User: The target is profilin from a Thorarchaeota archaeon: MESAIDNAWKALYFNNSKFQAFAVSAGSKIIWQTSNWNLVNGIEEIDHSMRSGADISLDGTEYGTVIREKHRYAGTAPDGKGHLLMAQIVGDTWVIAWVEESAIPALALVDLEMAAIGLKGAV

The starting design is a 90-residue minibinder: MKKRFRIEVRYKVIGNSEKSKELEREFNYYLRKLQELAEYRLEEVKFDNEEEKEEFKELWRDKVEEIIKVLQEEYKEVKVEIESIRIEIF

The two are predicted to dock like this:
């Protein structure tokens, strides 16, 4: 499991270096996260916001929703603080990523969705 | 029987030749990825009639158009003219 996730992250970053952080969640728990990003204390609020439809707040940053669909999410932070992306793997399991401001959310989300598909069966 | 999902876009790119080539490479990359995603989702769906099949195709046409729009905004030096978007399920 952990090596499959690490490999998916490396492939995602290789294909699009604007991805700066990556995590895998199951409901309100973090299964895996990059060392530069600690989502453990924020994931419960993220999970709640995804279920309620509210904008996501993380570490004092509120992400304005750009794309919200059943299987994917993109939000943009103010003041050049980048974008938060999510794509469903299966059930309540998701990949979560942060991309720098210069990324185009709709394009980066396609890359993240491909990573999510690649992890089905591994998590 | 495995279903196939094909996206065919006929288009022109007008403007700076080097920027046009860059746009075409990026557009083709995302078209291929959208086709892969659509084929994956197609395995999860069952159509009761032709109308539902056409609705599924329209959802993916909308995603193609979104990609075109954002790439056009990224590559302001060139203009993309879309001649047709054809989506087929086999």
């Amino acid at each position: 499991m952990e090596s499959a996730i690490d490999n998916a992250w490396k492939a995602l970053y290789f294909n699009n270096s604007k991805f700066q952080a990556f995590a895998v969640s199951a409901g309100s728990k973090i299964i895996w996260q990059t060392s530069n990003w600690n989502l453990v204390n924020g994931i419960e609020e993220i999970d709640h916001s995804m279920r309620s439809g509210a904008d996501i707040s993380l570490d004092g940053t509120e992400y304005g929703t750009v794309i919200r669909e059943k299987h994917r999410y993109a939000g943009t932070a103010p003041d050049g603080k980048g974008h938060l992306l999510m794509a469903q793997i299966v059930g309540d399991t998701w990949v979560i990523a942060w991309v720098e401001e210069s990324a185009i959310p709709a394009l980066a989300l396609v890359d993240l969705e491909m990573a999510a598909i690649g992890l089905k069966g591994a998590v | 029987m495995k279903k196939r999902f094909r996206i065919e876009v006929r288009y022109k790119v007008i403007g700076n030749s080097e920027k046009s080539k860059e746009l075409e490479r990026e557009f083709n990359y995302y078209l291929r990825k959208l086709q892969e995603l659509a084929e994956y989702r197609l395995e999860e769906v069952k159509f009761d009639n032709e109308e539902e099949k056409e609705e599924f195709k329209e959802l993916w046409r909308d995603k193609v158009e979104e990609i075109i729009k954002v790439l056009q905004e990224e590559y302001k030096e060139v203009k993309v003219e879309i001649e047709s978007i054809r989506i087929e399920i086999f």

How does it sit on the target?

Expert: All structures and outcomes here are computed from modelled interfaces rather than measured. Two binder helices lie against a target helix. On the first, Tyr30, Lys33, Glu36, Leu37 and Tyr40 cover the target's hydrophobic Leu107, Val110, Met114 and Ile117. Binder Tyr29 and Tyr30 hydrogen-bond to target Asp111, and binder Glu44 pairs with target Lys120.

On the second helix, Lys63 and Glu66 form salt bridges with target Glu69 and Arg72, respectively, while binder Ile67, Val70 and Glu74 cover the patch around target Ile104 and Leu107.

User: What do Tyr29→Arg and Tyr30→Val do in the first round?

Expert: Together they rank far worse than the start. Binder Arg29 and Lys33 form salt bridges with target Asp111, but Val30 reaches only target Leu107, losing the tyrosine's contacts with Val110 and Asp111. The new charge pairs may not make up for the missing ring, though the two effects cannot be separated.

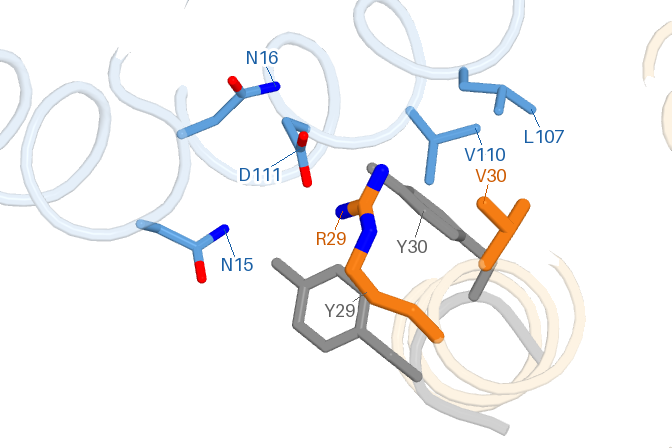
Tyr29→Arg and Tyr30→Val, with old side chains gray, new ones orange, and target residues including Leu107, Val110 and Asp111 blue. The close-ups each come from a single predicted structure, whose polar contacts are dashed; the text goes by what most predictions agree on, which may be fewer bonds.

User: What about Glu26→Arg with Lys63→Gly?

Expert: This pair is predicted to be severely damaging. Binder Glu26 only grazes target Leu107, whereas Lys63 pairs with target Glu69. The variant cannot be placed reliably, so blaming a lost salt bridge or a helix loosened by glycine is conjecture.

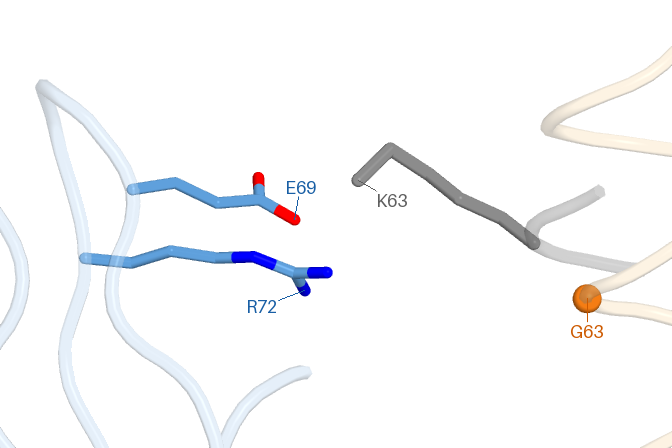
Lys63→Gly beside target Glu69 and Arg72.

User: And Tyr29→Leu alone?

Expert: It ranks better and becomes the current lead. Leu29 gives up the hydrogen bond to target Asp111 and has no lasting contact of its own. However, binder Lys33 now pairs with Asp111, Tyr30 rests against it, and Glu26 meets target Leu107. Leucine may help indirectly, by favoring the helix or making room for its neighbors.

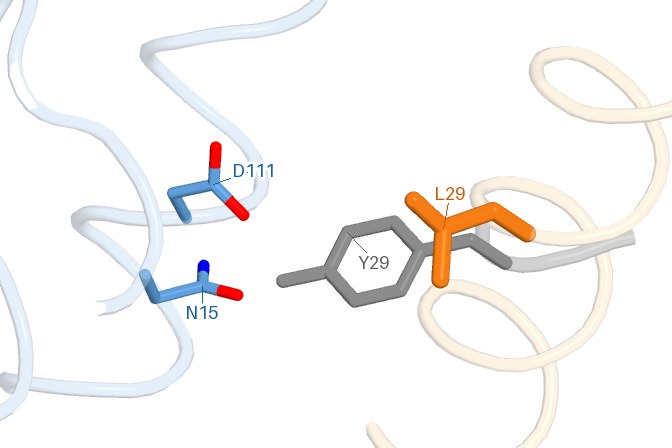
Tyr29→Leu near target Asn15 and Asp111.

User: How do Arg41→Phe and Ile67→Ala fare on that design?

Expert: They score far below it. In the current lead, Arg41 lightly brushes target His71, Glu113 and Ile117, and binder Ile67 lies against target Leu107. Alanine could leave a gap in that packing, but the variant has no dependable pose to show it.

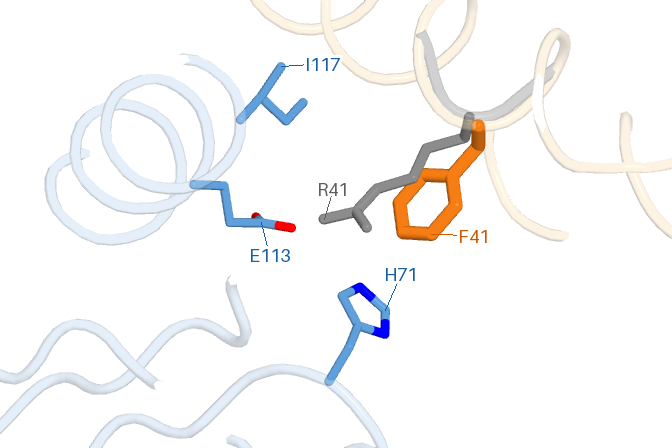
Arg41→Phe, overlaid on the earlier design's pose, with target His71, Glu113 and Ile117.

User: What happens with Glu36→His and Leu37→Phe?

Expert: They are predicted to destabilize the complex greatly. His36 loses target Met114, while Phe37 keeps target Met114 and Ile117 but drops Glu113. Binder Lys33 and Leu34 also come off target Val110, although Lys63 gains a salt bridge to target Glu113. The rings may fit poorly between the helices.

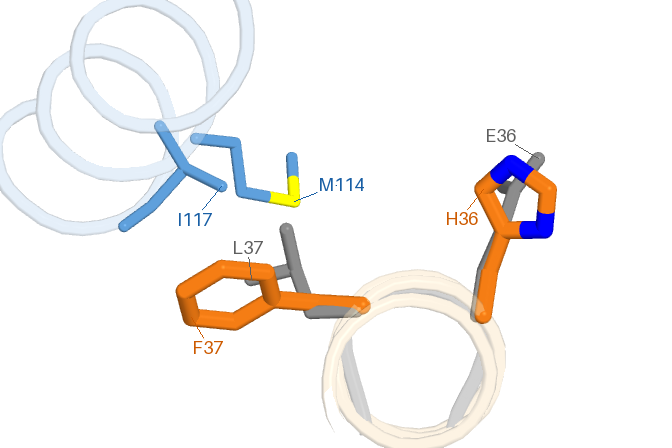
Glu36→His and Leu37→Phe by target Met114 and Ile117, with the old binder overlaid on the new pose.

User: And Glu26→Ala with Lys63→Met?

Expert: That variant comes out far behind in the prediction. Ala26 no longer reaches target Leu107, and Met63 trades the salt bridge with target Glu69 for packing against Arg72. Removing a positive charge beside that arginine apparently fails to offset the losses.

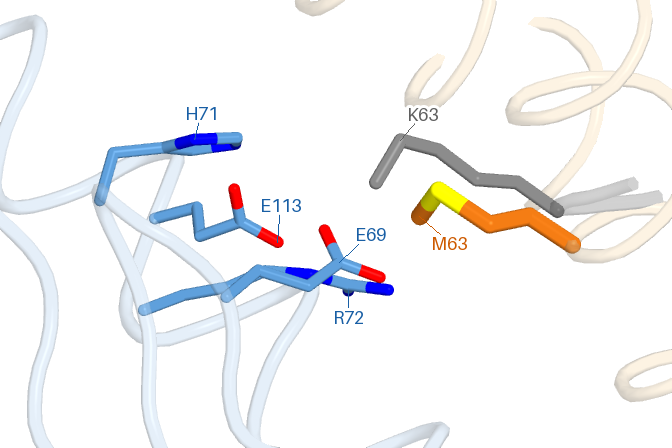
Lys63→Met among target Glu69, His71, Arg72 and Glu113.

User: What does Tyr30→Thr do by itself?

Expert: It ranks far worse. Tyr30 spans target Leu107, Val110 and Asp111, hydrogen-bonding to the aspartate, while threonine retains only Leu107. Like valine earlier, it seems too short to cover this surface, even with a hydroxyl of its own.

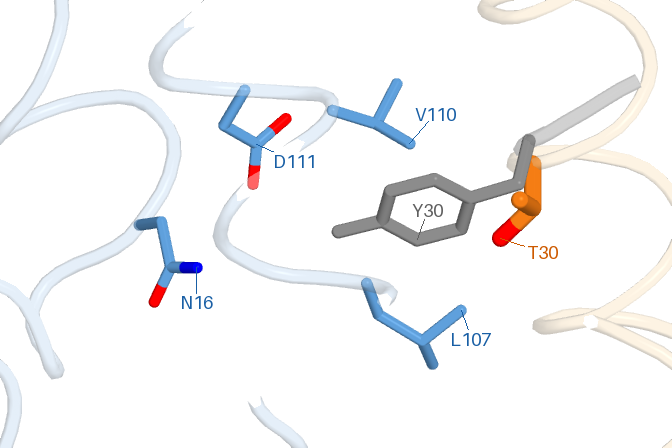
Tyr30→Thr facing target Leu107, Val110 and Asp111.

User: How about Tyr30→Phe with Glu44→Gln?

Expert: The pair scores far below the current lead. Phe30 keeps target Leu107 and Val110 but loses Asp111, and neutral Gln44 cannot form the salt bridge to target Lys120. Either lost polar interaction, or both, could be responsible.

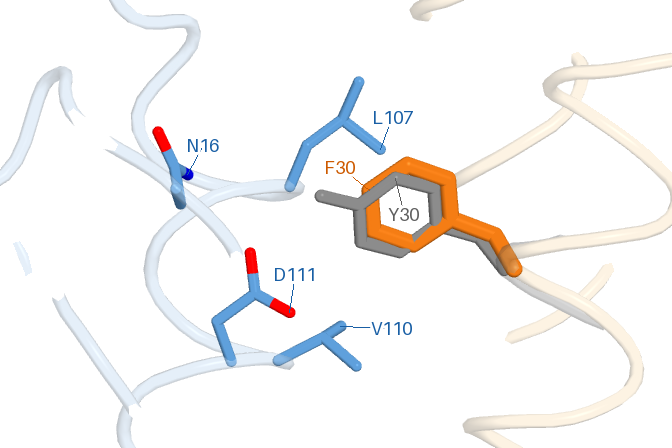
Tyr30→Phe with target Leu107, Val110 and Asp111.

User: What comes of Ile82→Val?

Expert: It is predicted to be tolerated, ranking about the same, and is not carried forward. Neither side chain at this binder strand position makes a persistent target contact.

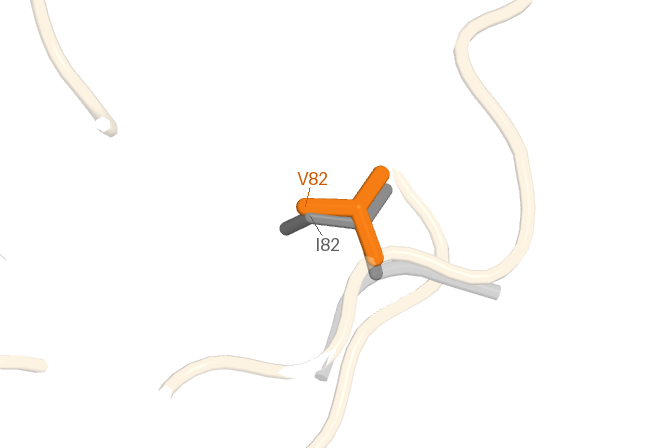
Ile82→Val, with no target residue near enough to draw.

User: And Glu26→Tyr plus Leu34→Phe?

Expert: These substitutions are predicted to be highly damaging. Tyr26 loses target Leu107, while Phe34 still meets target Val110. Elsewhere, binder Lys33, Glu36 and Lys63 lose target Val110, Met114 and Glu69, respectively, suggesting that the added bulk shifts the binder.

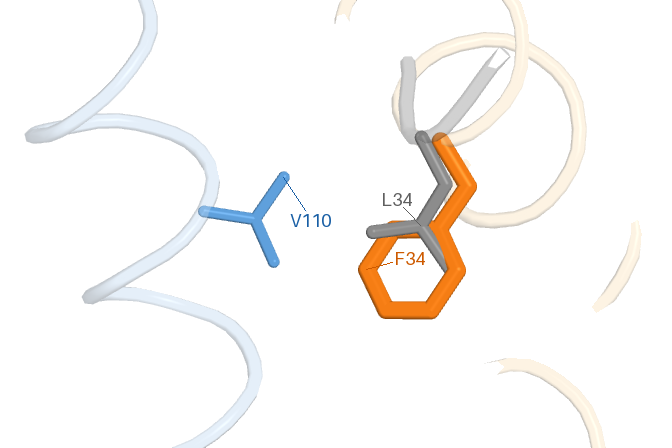
Leu34→Phe next to target Val110.

User: How does Glu66→Trp do?

Expert: It ranks worse. Glu66 pairs with target Arg72 and touches Ala106, whereas tryptophan lies against the target's own Ile67, on a strand. That hydrophobic contact seems an inadequate replacement.

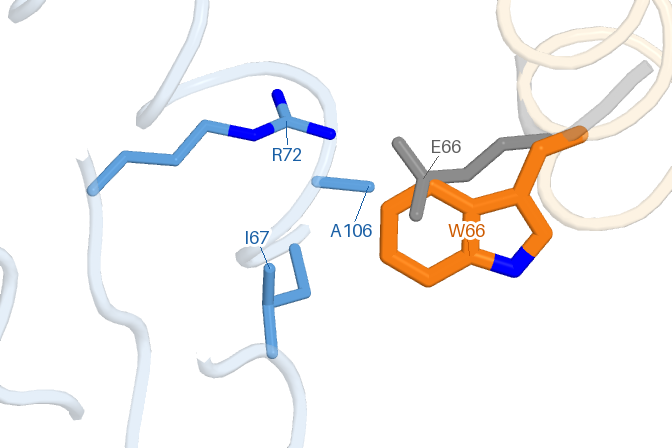
Glu66→Trp near target Ile67, Arg72 and Ala106.

User: What about Lys33→Glu?

Expert: The prediction puts it far behind. Lys33 lies across target Val110 and Met114 and pairs its charge with Asp111. No trustworthy pose emerges for the variant, but glutamate would plausibly repel that aspartate.

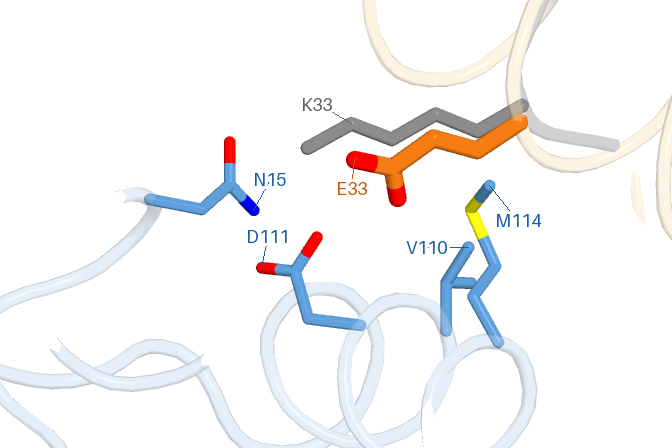
Lys33→Glu, overlaid on the earlier design's pose, with target Val110, Asp111 and Met114.

User: What follows from Leu37→Ile and Val70→Gly?

Expert: They come out ahead in the prediction, and both join Leu29 in the current lead. Ile37 keeps target Glu113 and Met114 but releases Ile117, and Gly70 gives up most of valine's packing on target Ile104, Ala106 and Leu107. Binder Tyr30 also loses target Asp111.

In exchange, binder Tyr40 and Arg41 hydrogen-bond to the backbone of target Ile89 and Gln88, respectively, and Arg41 settles against target His71. The binder may be leaning toward that strand, though neither substitution can be credited alone.

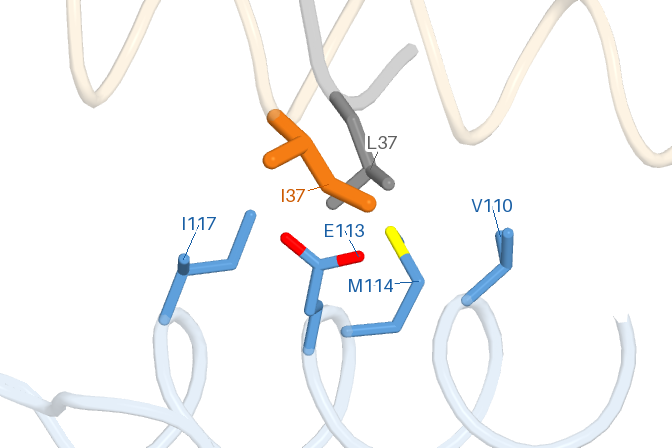
Leu37→Ile amid target Val110, Glu113, Met114 and Ile117.

User: What does Glu73→Gln do from there?

Expert: It scores about level and is not kept. Both side chains merely skim target Ile104, and binder Glu74 gains contact with that residue without evident benefit.

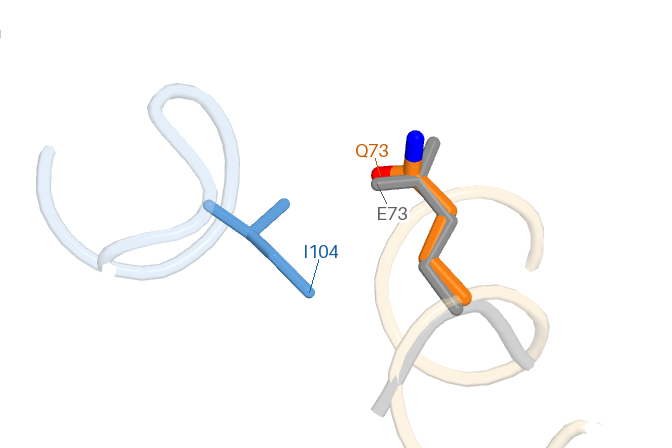
Glu73→Gln beside target Ile104.

User: And Leu59→Phe with Glu66→Leu?

Expert: The ranking hardly changes, so the current lead stays. Phe59 reaches target Glu69, where leucine had no stable contact. Leu66 loses the salt bridge to target Arg72 and most contact with Ala106, but also removes a negative charge near Glu69. These effects may cancel.

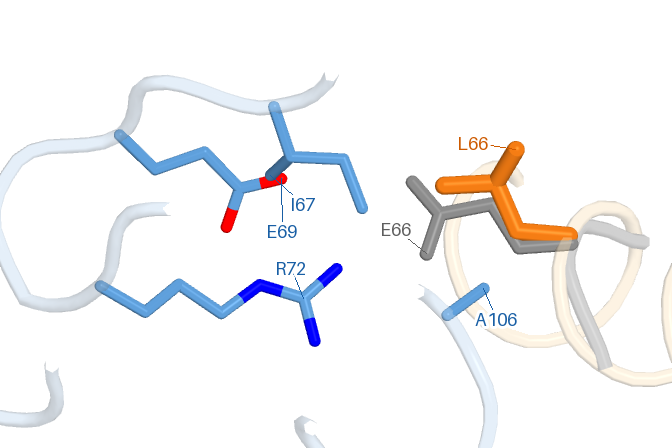
Glu66→Leu with target Ile67, Glu69, Arg72 and Ala106.

User: How does Arg41→Phe fare alone?

Expert: It is predicted to destabilize the complex substantially. Phe41 still touches target His71 but cannot hydrogen-bond to the Gln88 backbone. Binder Tyr40 also loses its bond to target Ile89, and Glu43 its salt bridge to target Lys120, although Tyr30 regains target Asp111. Arginine's polar tip probably anchors this end of the helix.

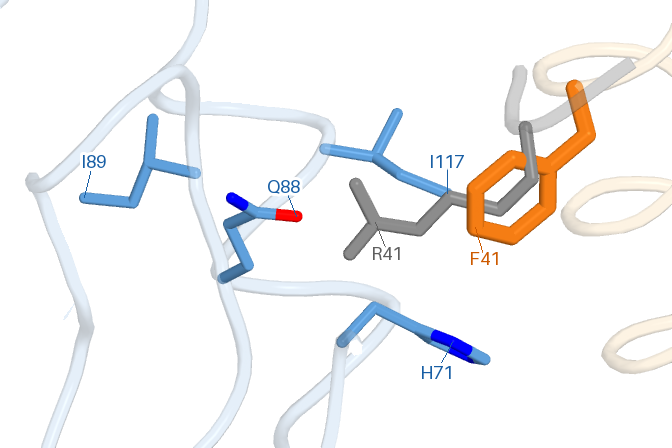
Arg41→Phe among target His71, Gln88, Ile89 and Ile117.

User: What about Leu71→Ile?

Expert: This round ends about even, and the substitution is not retained. Either side chain contacts target Leu107. Binder Tyr30 recovers its bond to target Asp111 while Tyr40 and Arg41 lose theirs to the target backbone, so those backbone bonds alone cannot explain the preceding result.

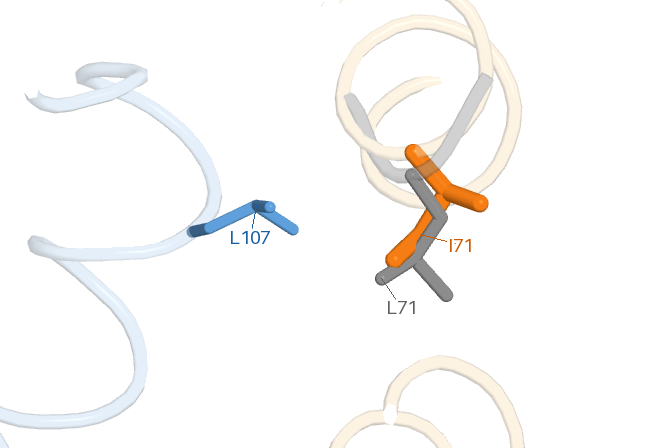
Leu71→Ile against target Leu107.

User: And Asn49→Thr with Glu74→Gln?

Expert: They are predicted to be neutral, leaving the current lead unchanged. Before and after, binder position 49 sits in a loop without sustained target contact, and position 74 only brushes target Ile104 and Leu107.

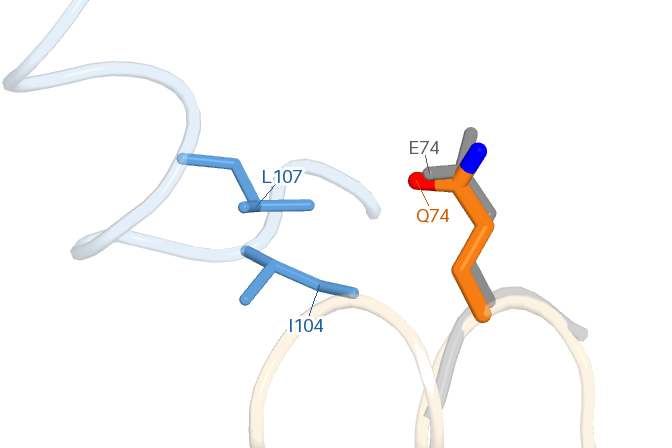
Glu74→Gln near target Ile104 and Leu107.

User: Which design is best overall?

Expert: The one carrying Tyr29→Leu, Leu37→Ile and Val70→Gly, which ranks far better than the start: MKKRFRIEVRYKVIGNSEKSKELEREFNLYLRKLQEIAEYRLEEVKFDNEEEKEEFKELWRDKVEEIIKGLQEEYKEVKVEIESIRIEIF

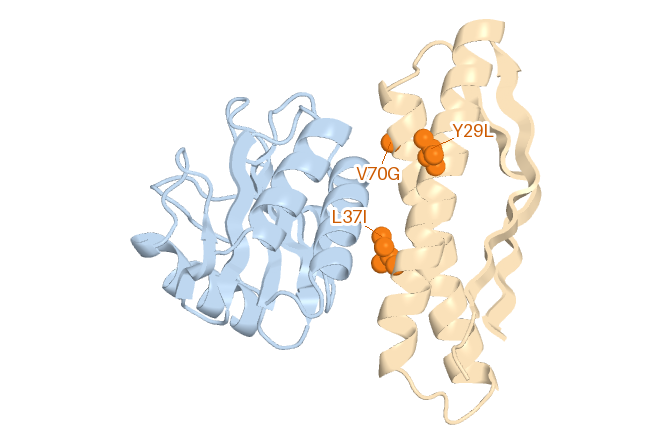
The final complex, with the target pale blue, the binder pale orange, and side chains that differ from the start as orange spheres.

User: So what does this target want from a binder?

Expert: The predictions favor covering target Leu107, Val110, Met114 and Ile117, with polar partners around that strip. Single substitutions give the clearest support for three binder residues: a large aromatic Tyr30 over target Leu107 and Val110, a positive Lys33 beside target Asp111, and a long, hydrogen-bonding Arg41 near target His71 and Gln88.

The modelled interface also uses aliphatic side chains at binder positions 34, 37, 67 and 71, Tyr40 on target Ile117, Lys63 opposite target Glu69, and an acid near target Lys120. Most of these preferences rest on contacts or paired substitutions, so they are less certain. Leucine is favored over tyrosine at binder position 29, and glycine at 70 is supported only alongside Ile37.

The predictions argue against short side chains at binder position 30, a negative charge at 33, phenylalanine at 41 and tryptophan at 66. More tentatively, they also disfavor phenylalanine at 34 or 37, alanine at 67, and removing the charge at 63.